# Editing an antibody Fv against a DUF2132 protein

The target was a DUF2132 domain-containing protein from a Flavobacteriales bacterium.

Target sequence: MKRKTLVVMILELVEEYGWKELSELTRVSTFRKSPDFTTSLKYLHKTPSAKKKVEDLYFKMVTEKDSGNSIAVFSSVACEVYL

Starting Fv, numbered sequentially along each chain (H: marks heavy-chain residues and L: light-chain residues, while target residues have no prefix): VH: QVQLPESGPRLVKPSETLSLTCSVSGESISKRYALWTWIRQHPGKGLEWIGNIFSSGDTTYSPSLKTRLTISIDTSKNQFYLRLNSATAADTAVYYCARSRFEKGEDYDSLIEIDVWGQGTTVTVSS VL: DIVMTQSPLSLPVTPGEPASISCRSSQSYYDEDLENSLDWYLQKPGQSPQLLIYLASKRASGVPDRFSGSGSGTYFTLKISRVEAEDVGVYYCMQQLDLLATFGQGTKVEIK

All structures and effects on binding described here were predicted by computer, not measured in a laboratory.

## CDR-H1 and CDR-H3

The first mutant carried H:Y33H in CDR-H1, where the tyrosine had rested against E12 on a target helix and hydrogen-bonded to it. In the prediction, it behaved as an improved binder and became the baseline, the best design so far, on which subsequent edits were made. Histidine still lay against E12 and, in place of the old hydrogen bond, formed one from its backbone to E15. Nearby, H:R32 gained a salt bridge to E16. The smaller ring may have let the loop settle better along this acidic stretch.

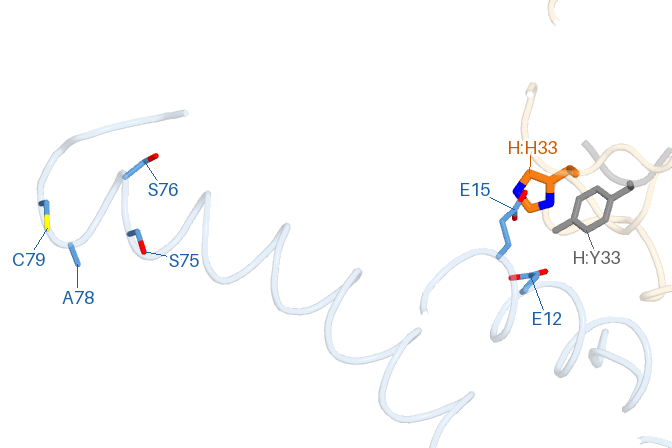
H:Y33H with target residues including E12 and E15, showing the old side chain in gray, the new one in orange and the target's residues in blue. Here and below, any dashes link polar atoms that lie close in one sampled model; the text follows the consensus of the predictions, so the two can differ.

H:E103V+H:D109E altered CDR-H3, where H:E103 had made no lasting contact and H:D109 had only grazed K2 and R3 in the target's N-terminal loop. The pair was predicted to make the binder looser than the baseline. The longer H:E109 formed a salt bridge to K4 and a backbone hydrogen bond with R3, while the valine stayed out of contact. However, CDR-H1 lost its new links to E15 and E16, which may have outweighed those gains.

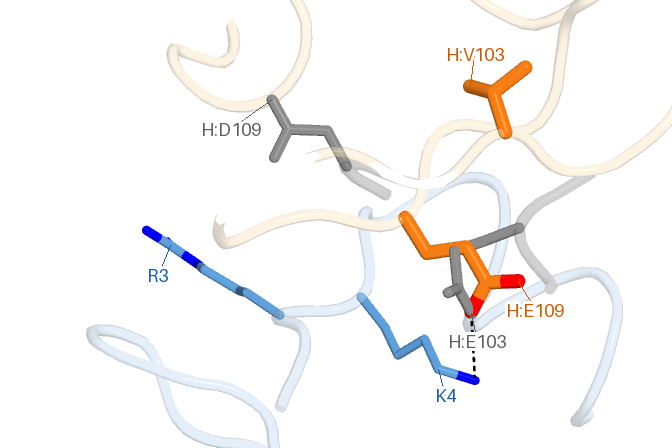
H:E103V+H:D109E with target R3 and K4, the old binder superimposed on the new pose.

## The W19 and H45 sites

H:D58N+L:D98Y replaced two aspartates. H:D58 in CDR-H2 had hydrogen-bonded to W19 and touched both W19 and F37, while L:D98 in CDR-L3 had touched L41 and hydrogen-bonded to H45. Benchmarked against the baseline, this mutant ranked higher for predicted binding, and both edits were kept.

Asparagine preserved the W19 hydrogen bond without a charge. Tyrosine spread across the helix face formed by T38, L41, K42 and H45, and its backbone hydrogen-bonded to T38. A broad ring plausibly covered this partly nonpolar surface better than a short carboxylate, although neither edit was tested alone.

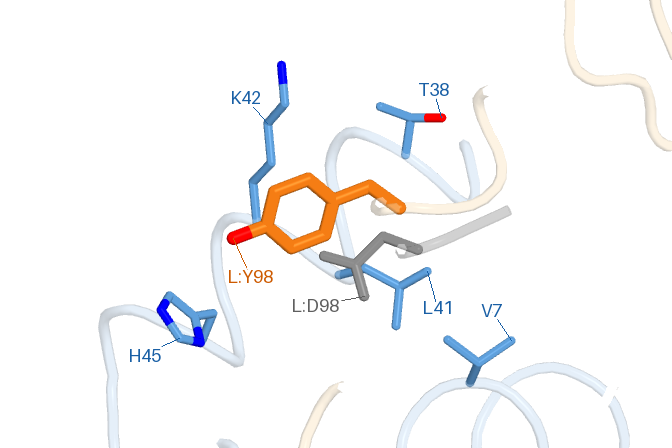
L:D98Y with target V7, T38, L41, K42 and H45.

H:N58A+L:Y98H revisited both positions, replacing the amide bonded to W19 and the ring lying along that helix. The modelled interface bound worse. Alanine could not keep the hydrogen bond and only brushed W19, while histidine touched F37, T38 and L41 but no longer reached K42 or H45. Either loss could have accounted for the decline, which came even though CDR-H1 added hydrogen bonds to E15.

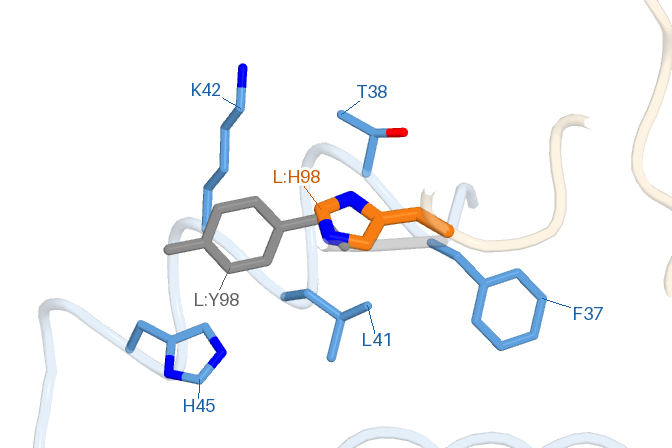
L:Y98H with target F37, T38, L41, K42 and H45.

## The edges of the interface

H:L35F+H:E103T changed one residue in CDR-H1 and one in CDR-H3, neither of which had held a stable contact with the target. The computed result was an improvement on the baseline, and this mutant took its place.

Phenylalanine remained out of contact, and threonine only skimmed K4, V8 and E12. Elsewhere, H:R32 regained its salt bridge to E16, H:H33 regained its backbone bond to E15, and H:N58 bonded to the backbone of P35. The benefit was therefore probably indirect, perhaps from better-supported loops or the removal of a negative charge near E12.

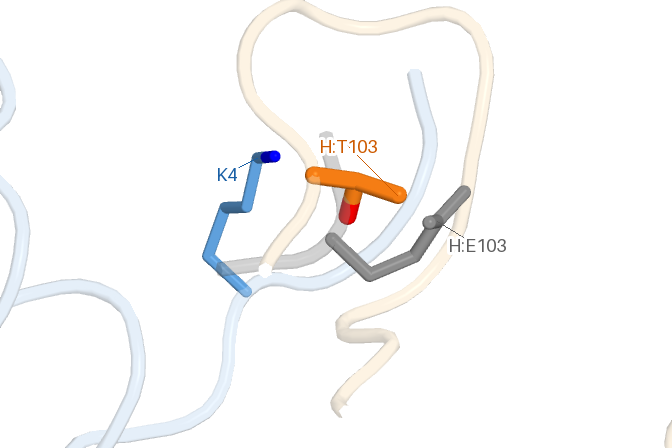
H:E103T with target K4, the old binder superimposed on the new pose.

H:S55K+L:L97I likewise edited residues with no persistent target contact, this time in CDR-H2 and CDR-L3. Next to the baseline, the mutant was expected to bind about equally well, and it was not adopted. The lysine came just within reach of E15 without forming a salt bridge, and the isoleucine stayed clear of the target.

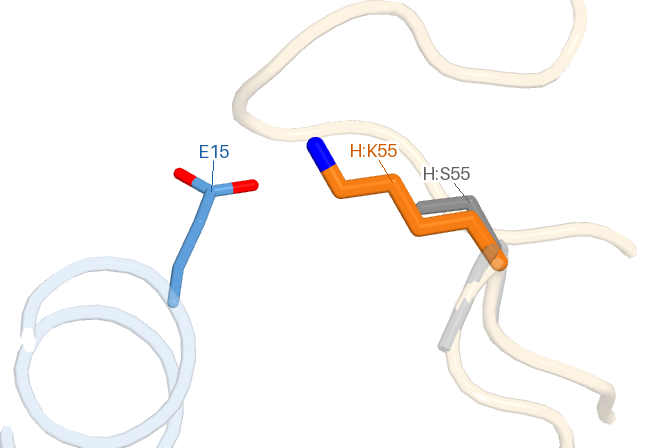
H:S55K with target E15.

H:G105R+L:E35K introduced two positive side chains. The backbone of H:G105 in CDR-H3 had hydrogen-bonded to K4, whereas L:E35 in CDR-L1 had no regular partner on the target. This mutant behaved as a compromised binder in the model. Arginine lost the K4 bond and merely grazed K2, and the new lysine found no partner. Glycine may have allowed a backbone shape that arginine could not, and added positive charge would be a poor match for K2, R3 and K4. The two edits' effects could not be separated.

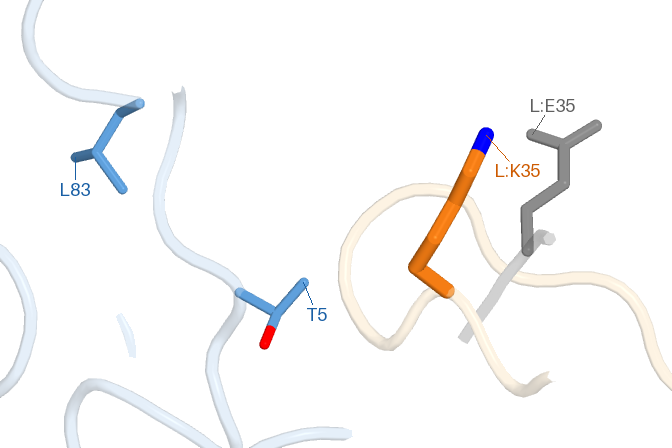
L:E35K with target T5 and L83.

## CDR-H3 and CDR-H2 along the N-terminal loop and helix

H:S110G+L:E35K paired the same light-chain edit with a change at a closely engaged CDR-H3 position. H:S110 had made a backbone-to-backbone hydrogen bond with R3, hydrogen-bonded to both the side chain and backbone of T5, and nestled against K4, T5 and V8. The edits were predicted to give a looser binder than the baseline. Glycine kept only faint contact with T5 and V8, L:K35 again touched nothing consistently, and the pose shifted. Loss of the serine's bonds was a likely cause, though this pair alone could not establish it.

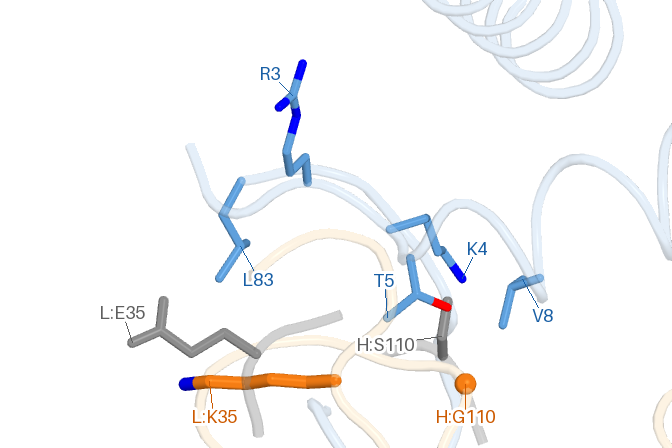
H:S110G+L:E35K with target R3, K4, T5, V8 and L83.

H:Y108I replaced a CDR-H3 tyrosine that had only lightly touched K2 and K4. Compared with the baseline, it ranked lower for predicted binding. Isoleucine brushed R3 and the pose moved, with H:D107 and H:D109 gaining backbone bonds to R3 while the links to E16 and P35 disappeared. The tyrosine's own contacts were too slight to explain the result, so it may have helped shape the loop.

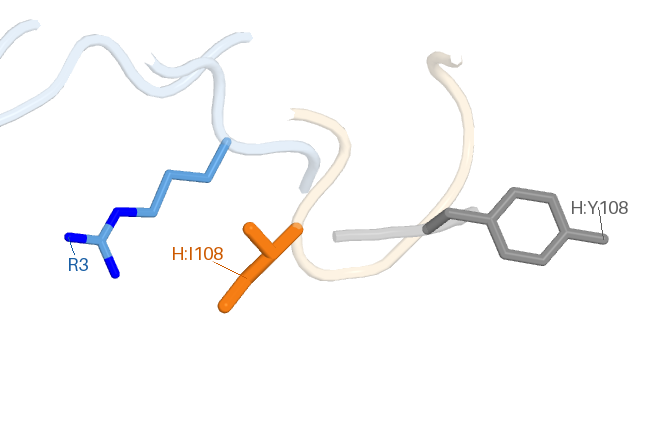
H:Y108I with target R3, the old binder superimposed on the new pose.

H:F54Y+H:T60S turned to CDR-H2. H:F54 had sat against the hydrophobic L11 and F37, and H:T60 had just reached F37 and T38. For this mutant, the interface was predicted to bind far worse.

Tyrosine kept the L11 and F37 contacts and added a hydrogen bond to E15, while serine bonded to T38. Yet the pose shifted, and H:R32 lost its salt bridge to E16 and gained one to E12. The extra hydroxyl may have disturbed the fit around E15, though the serine could also have contributed. New hydrogen bonds at both edited positions were no guarantee of a better design.

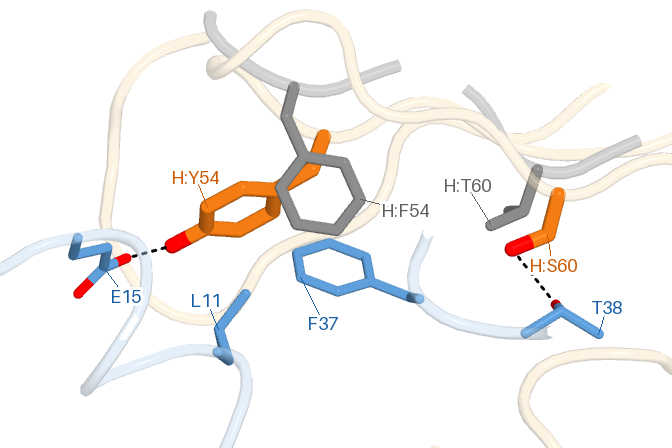
H:F54Y+H:T60S with target L11, E15, F37 and T38.

H:S110G was next made alone, removing the serine side chain that had bonded to T5. The computed outcome was a regression from the baseline. Glycine again scarcely reached T5 and V8, and neighboring H:I112 lost its contact with V8. This edit was thus enough to weaken predicted binding without L:E35K, probably because the serine had anchored CDR-H3 where the target's loop enters its helix.

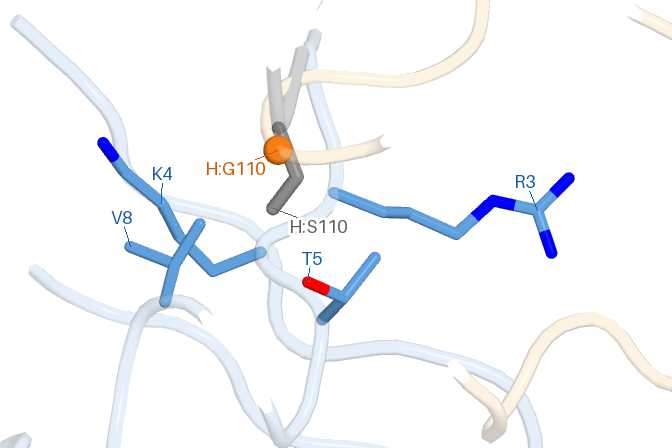
H:S110G with target R3, K4, T5 and V8.

H:F102M+H:D107S changed two other CDR-H3 residues. The phenylalanine had lain against L11 and E12, and the aspartate had made only glancing contact with K2. The mutant was expected to bind the target far worse than the baseline did. Methionine kept L11 but lost E12, serine skimmed K2 and R3, and links from CDR-H1 and CDR-H2 to E15, E16 and P35 were lost. A flexible chain may have braced the helix less well than a rigid ring, but removing an acid near the basic N-terminus could also have mattered.

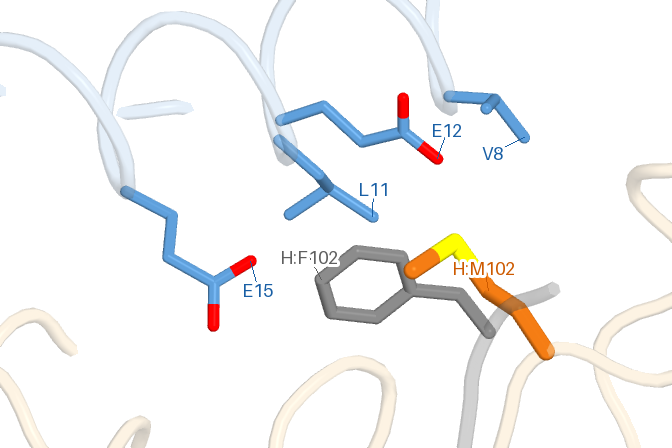
H:F102M with target V8, L11, E12 and E15.

H:S55K was then made by itself, at the CDR-H2 serine that had lacked a target partner. It behaved as a binder roughly equivalent to the baseline in the prediction and was set aside. As before, lysine only approached E15. Placing an opposite charge nearby apparently offered little when no salt bridge formed.

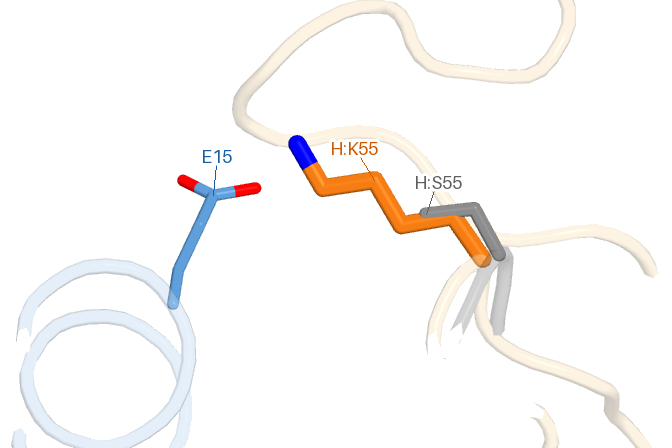
H:S55K with target E15.

H:D107G+H:S110F replaced the aspartate at the fringe of K2 and the serine bonded to R3 and T5. Together, the edits were predicted to make a much looser binder. Glycine lost touch with the target, and in a shifted pose the phenylalanine gave up the serine's contacts and met V77 instead. The ring was probably too bulky for the serine's site and had no hydroxyl to offer T5. Both mutants that removed H:D107 fared very poorly, but each also carried another edit.

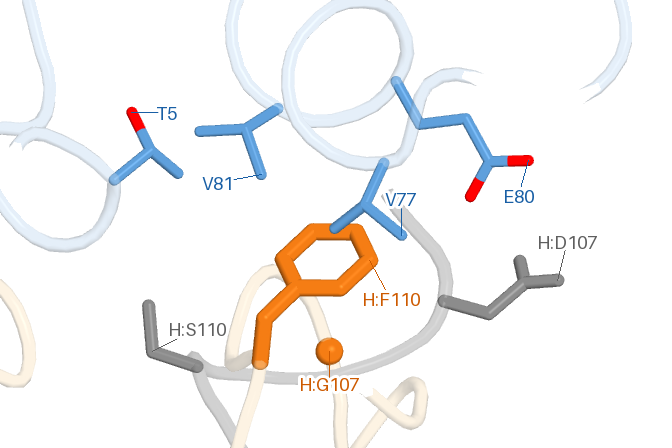
H:D107G+H:S110F with target T5, V77, E80 and V81, the old binder superimposed on the new pose.

## CDR-H1, CDR-H2 and CDR-L3 on the helical surface

H:K31S shortened a CDR-H1 lysine that had made no sustained target contact. Benchmarked against the baseline, it ranked about equally for predicted binding and was not carried forward. Serine made only marginal contact with E15. The lysine's charge seemed to contribute little, despite the acidic helix nearby.

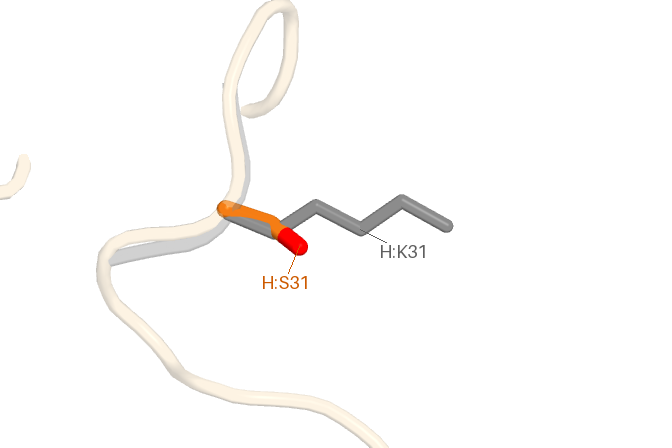
H:K31S, with no target residue close enough to be drawn.

H:F54L+L:Y98F edited two aromatic residues, H:F54 against L11 and F37, and L:Y98 along T38, L41, K42 and H45. The modelled interface bound worse. L:F98 reproduced the tyrosine's contacts, including the backbone bond to T38, whereas H:L54 kept F37 but lost L11. Leucine's shorter reach was therefore the likelier cause, although the edits were not tried separately.

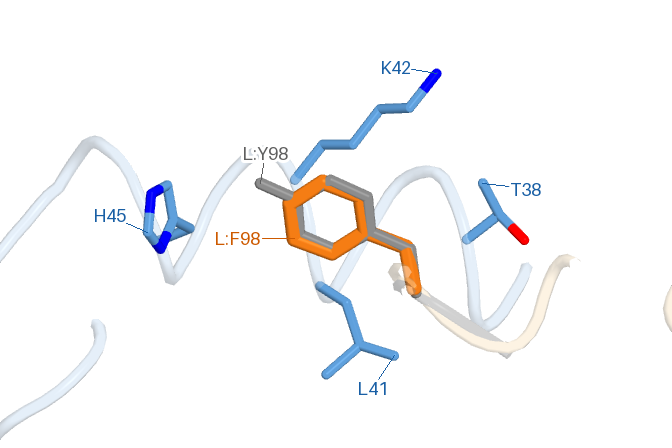
L:Y98F with target T38, L41, K42 and H45.

## The assembled interface

The best design overall carried H:Y33H+H:L35F+H:D58N+H:E103T+L:D98Y. It was predicted to bind far better than the starting Fv, and its interface was modelled with confidence.

Final sequence: VH: QVQLPESGPRLVKPSETLSLTCSVSGESISKRHAFWTWIRQHPGKGLEWIGNIFSSGNTTYSPSLKTRLTISIDTSKNQFYLRLNSATAADTAVYYCARSRFTKGEDYDSLIEIDVWGQGTTVTVSS VL: DIVMTQSPLSLPVTPGEPASISCRSSQSYYDEDLENSLDWYLQKPGQSPQLLIYLASKRASGVPDRFSGSGSGTYFTLKISRVEAEDVGVYYCMQQLYLLATFGQGTKVEIK

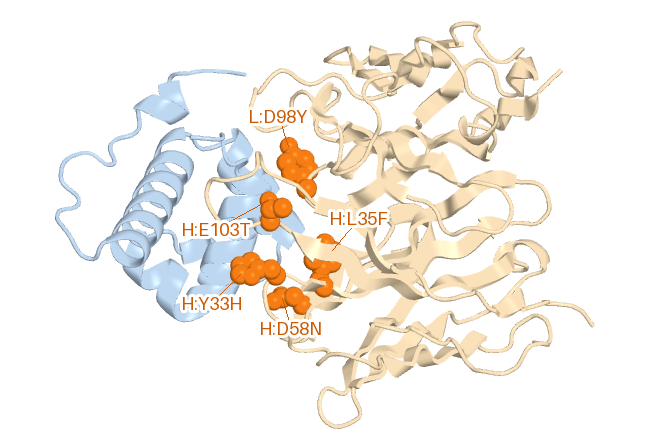
The whole final complex, with the target in pale blue, the binder in pale orange and side chains that differ from the start as orange spheres.

The predictions favored nonpolar cover for V7, V8, L11, F37 and L41, supplied by H:F54, H:F102, H:I112 and L:L99, with phenylalanine retained at both H:54 and H:102. The helix face from T38 to H45 appeared to suit a large aromatic ring at L:98, and W19 a hydrogen-bonding side chain such as asparagine at H:58.

Along the acidic helix, histidine was preferred to tyrosine at H:33, beside H:R32 and its salt bridges to E15 and E16. The N-terminal loop was best met by the small hydroxyl side chain of H:S110, with H:G105 and H:Y108 left in place. On the light chain, L:D31 and L:D33 paired with K51. H:F35 and H:T103 helped as a pair, despite little direct contact.

The predictions argued against removing the serine at H:110 or replacing the tyrosine at H:108 with isoleucine. Less conclusively, since the edits came in pairs, they disfavored shrinking H:F54 or adding a hydroxyl to it, replacing H:F102 or H:D107, and placing positive charge near the basic N-terminus. New salt bridges and hydrogen bonds were not enough when contacts elsewhere in the interface gave way.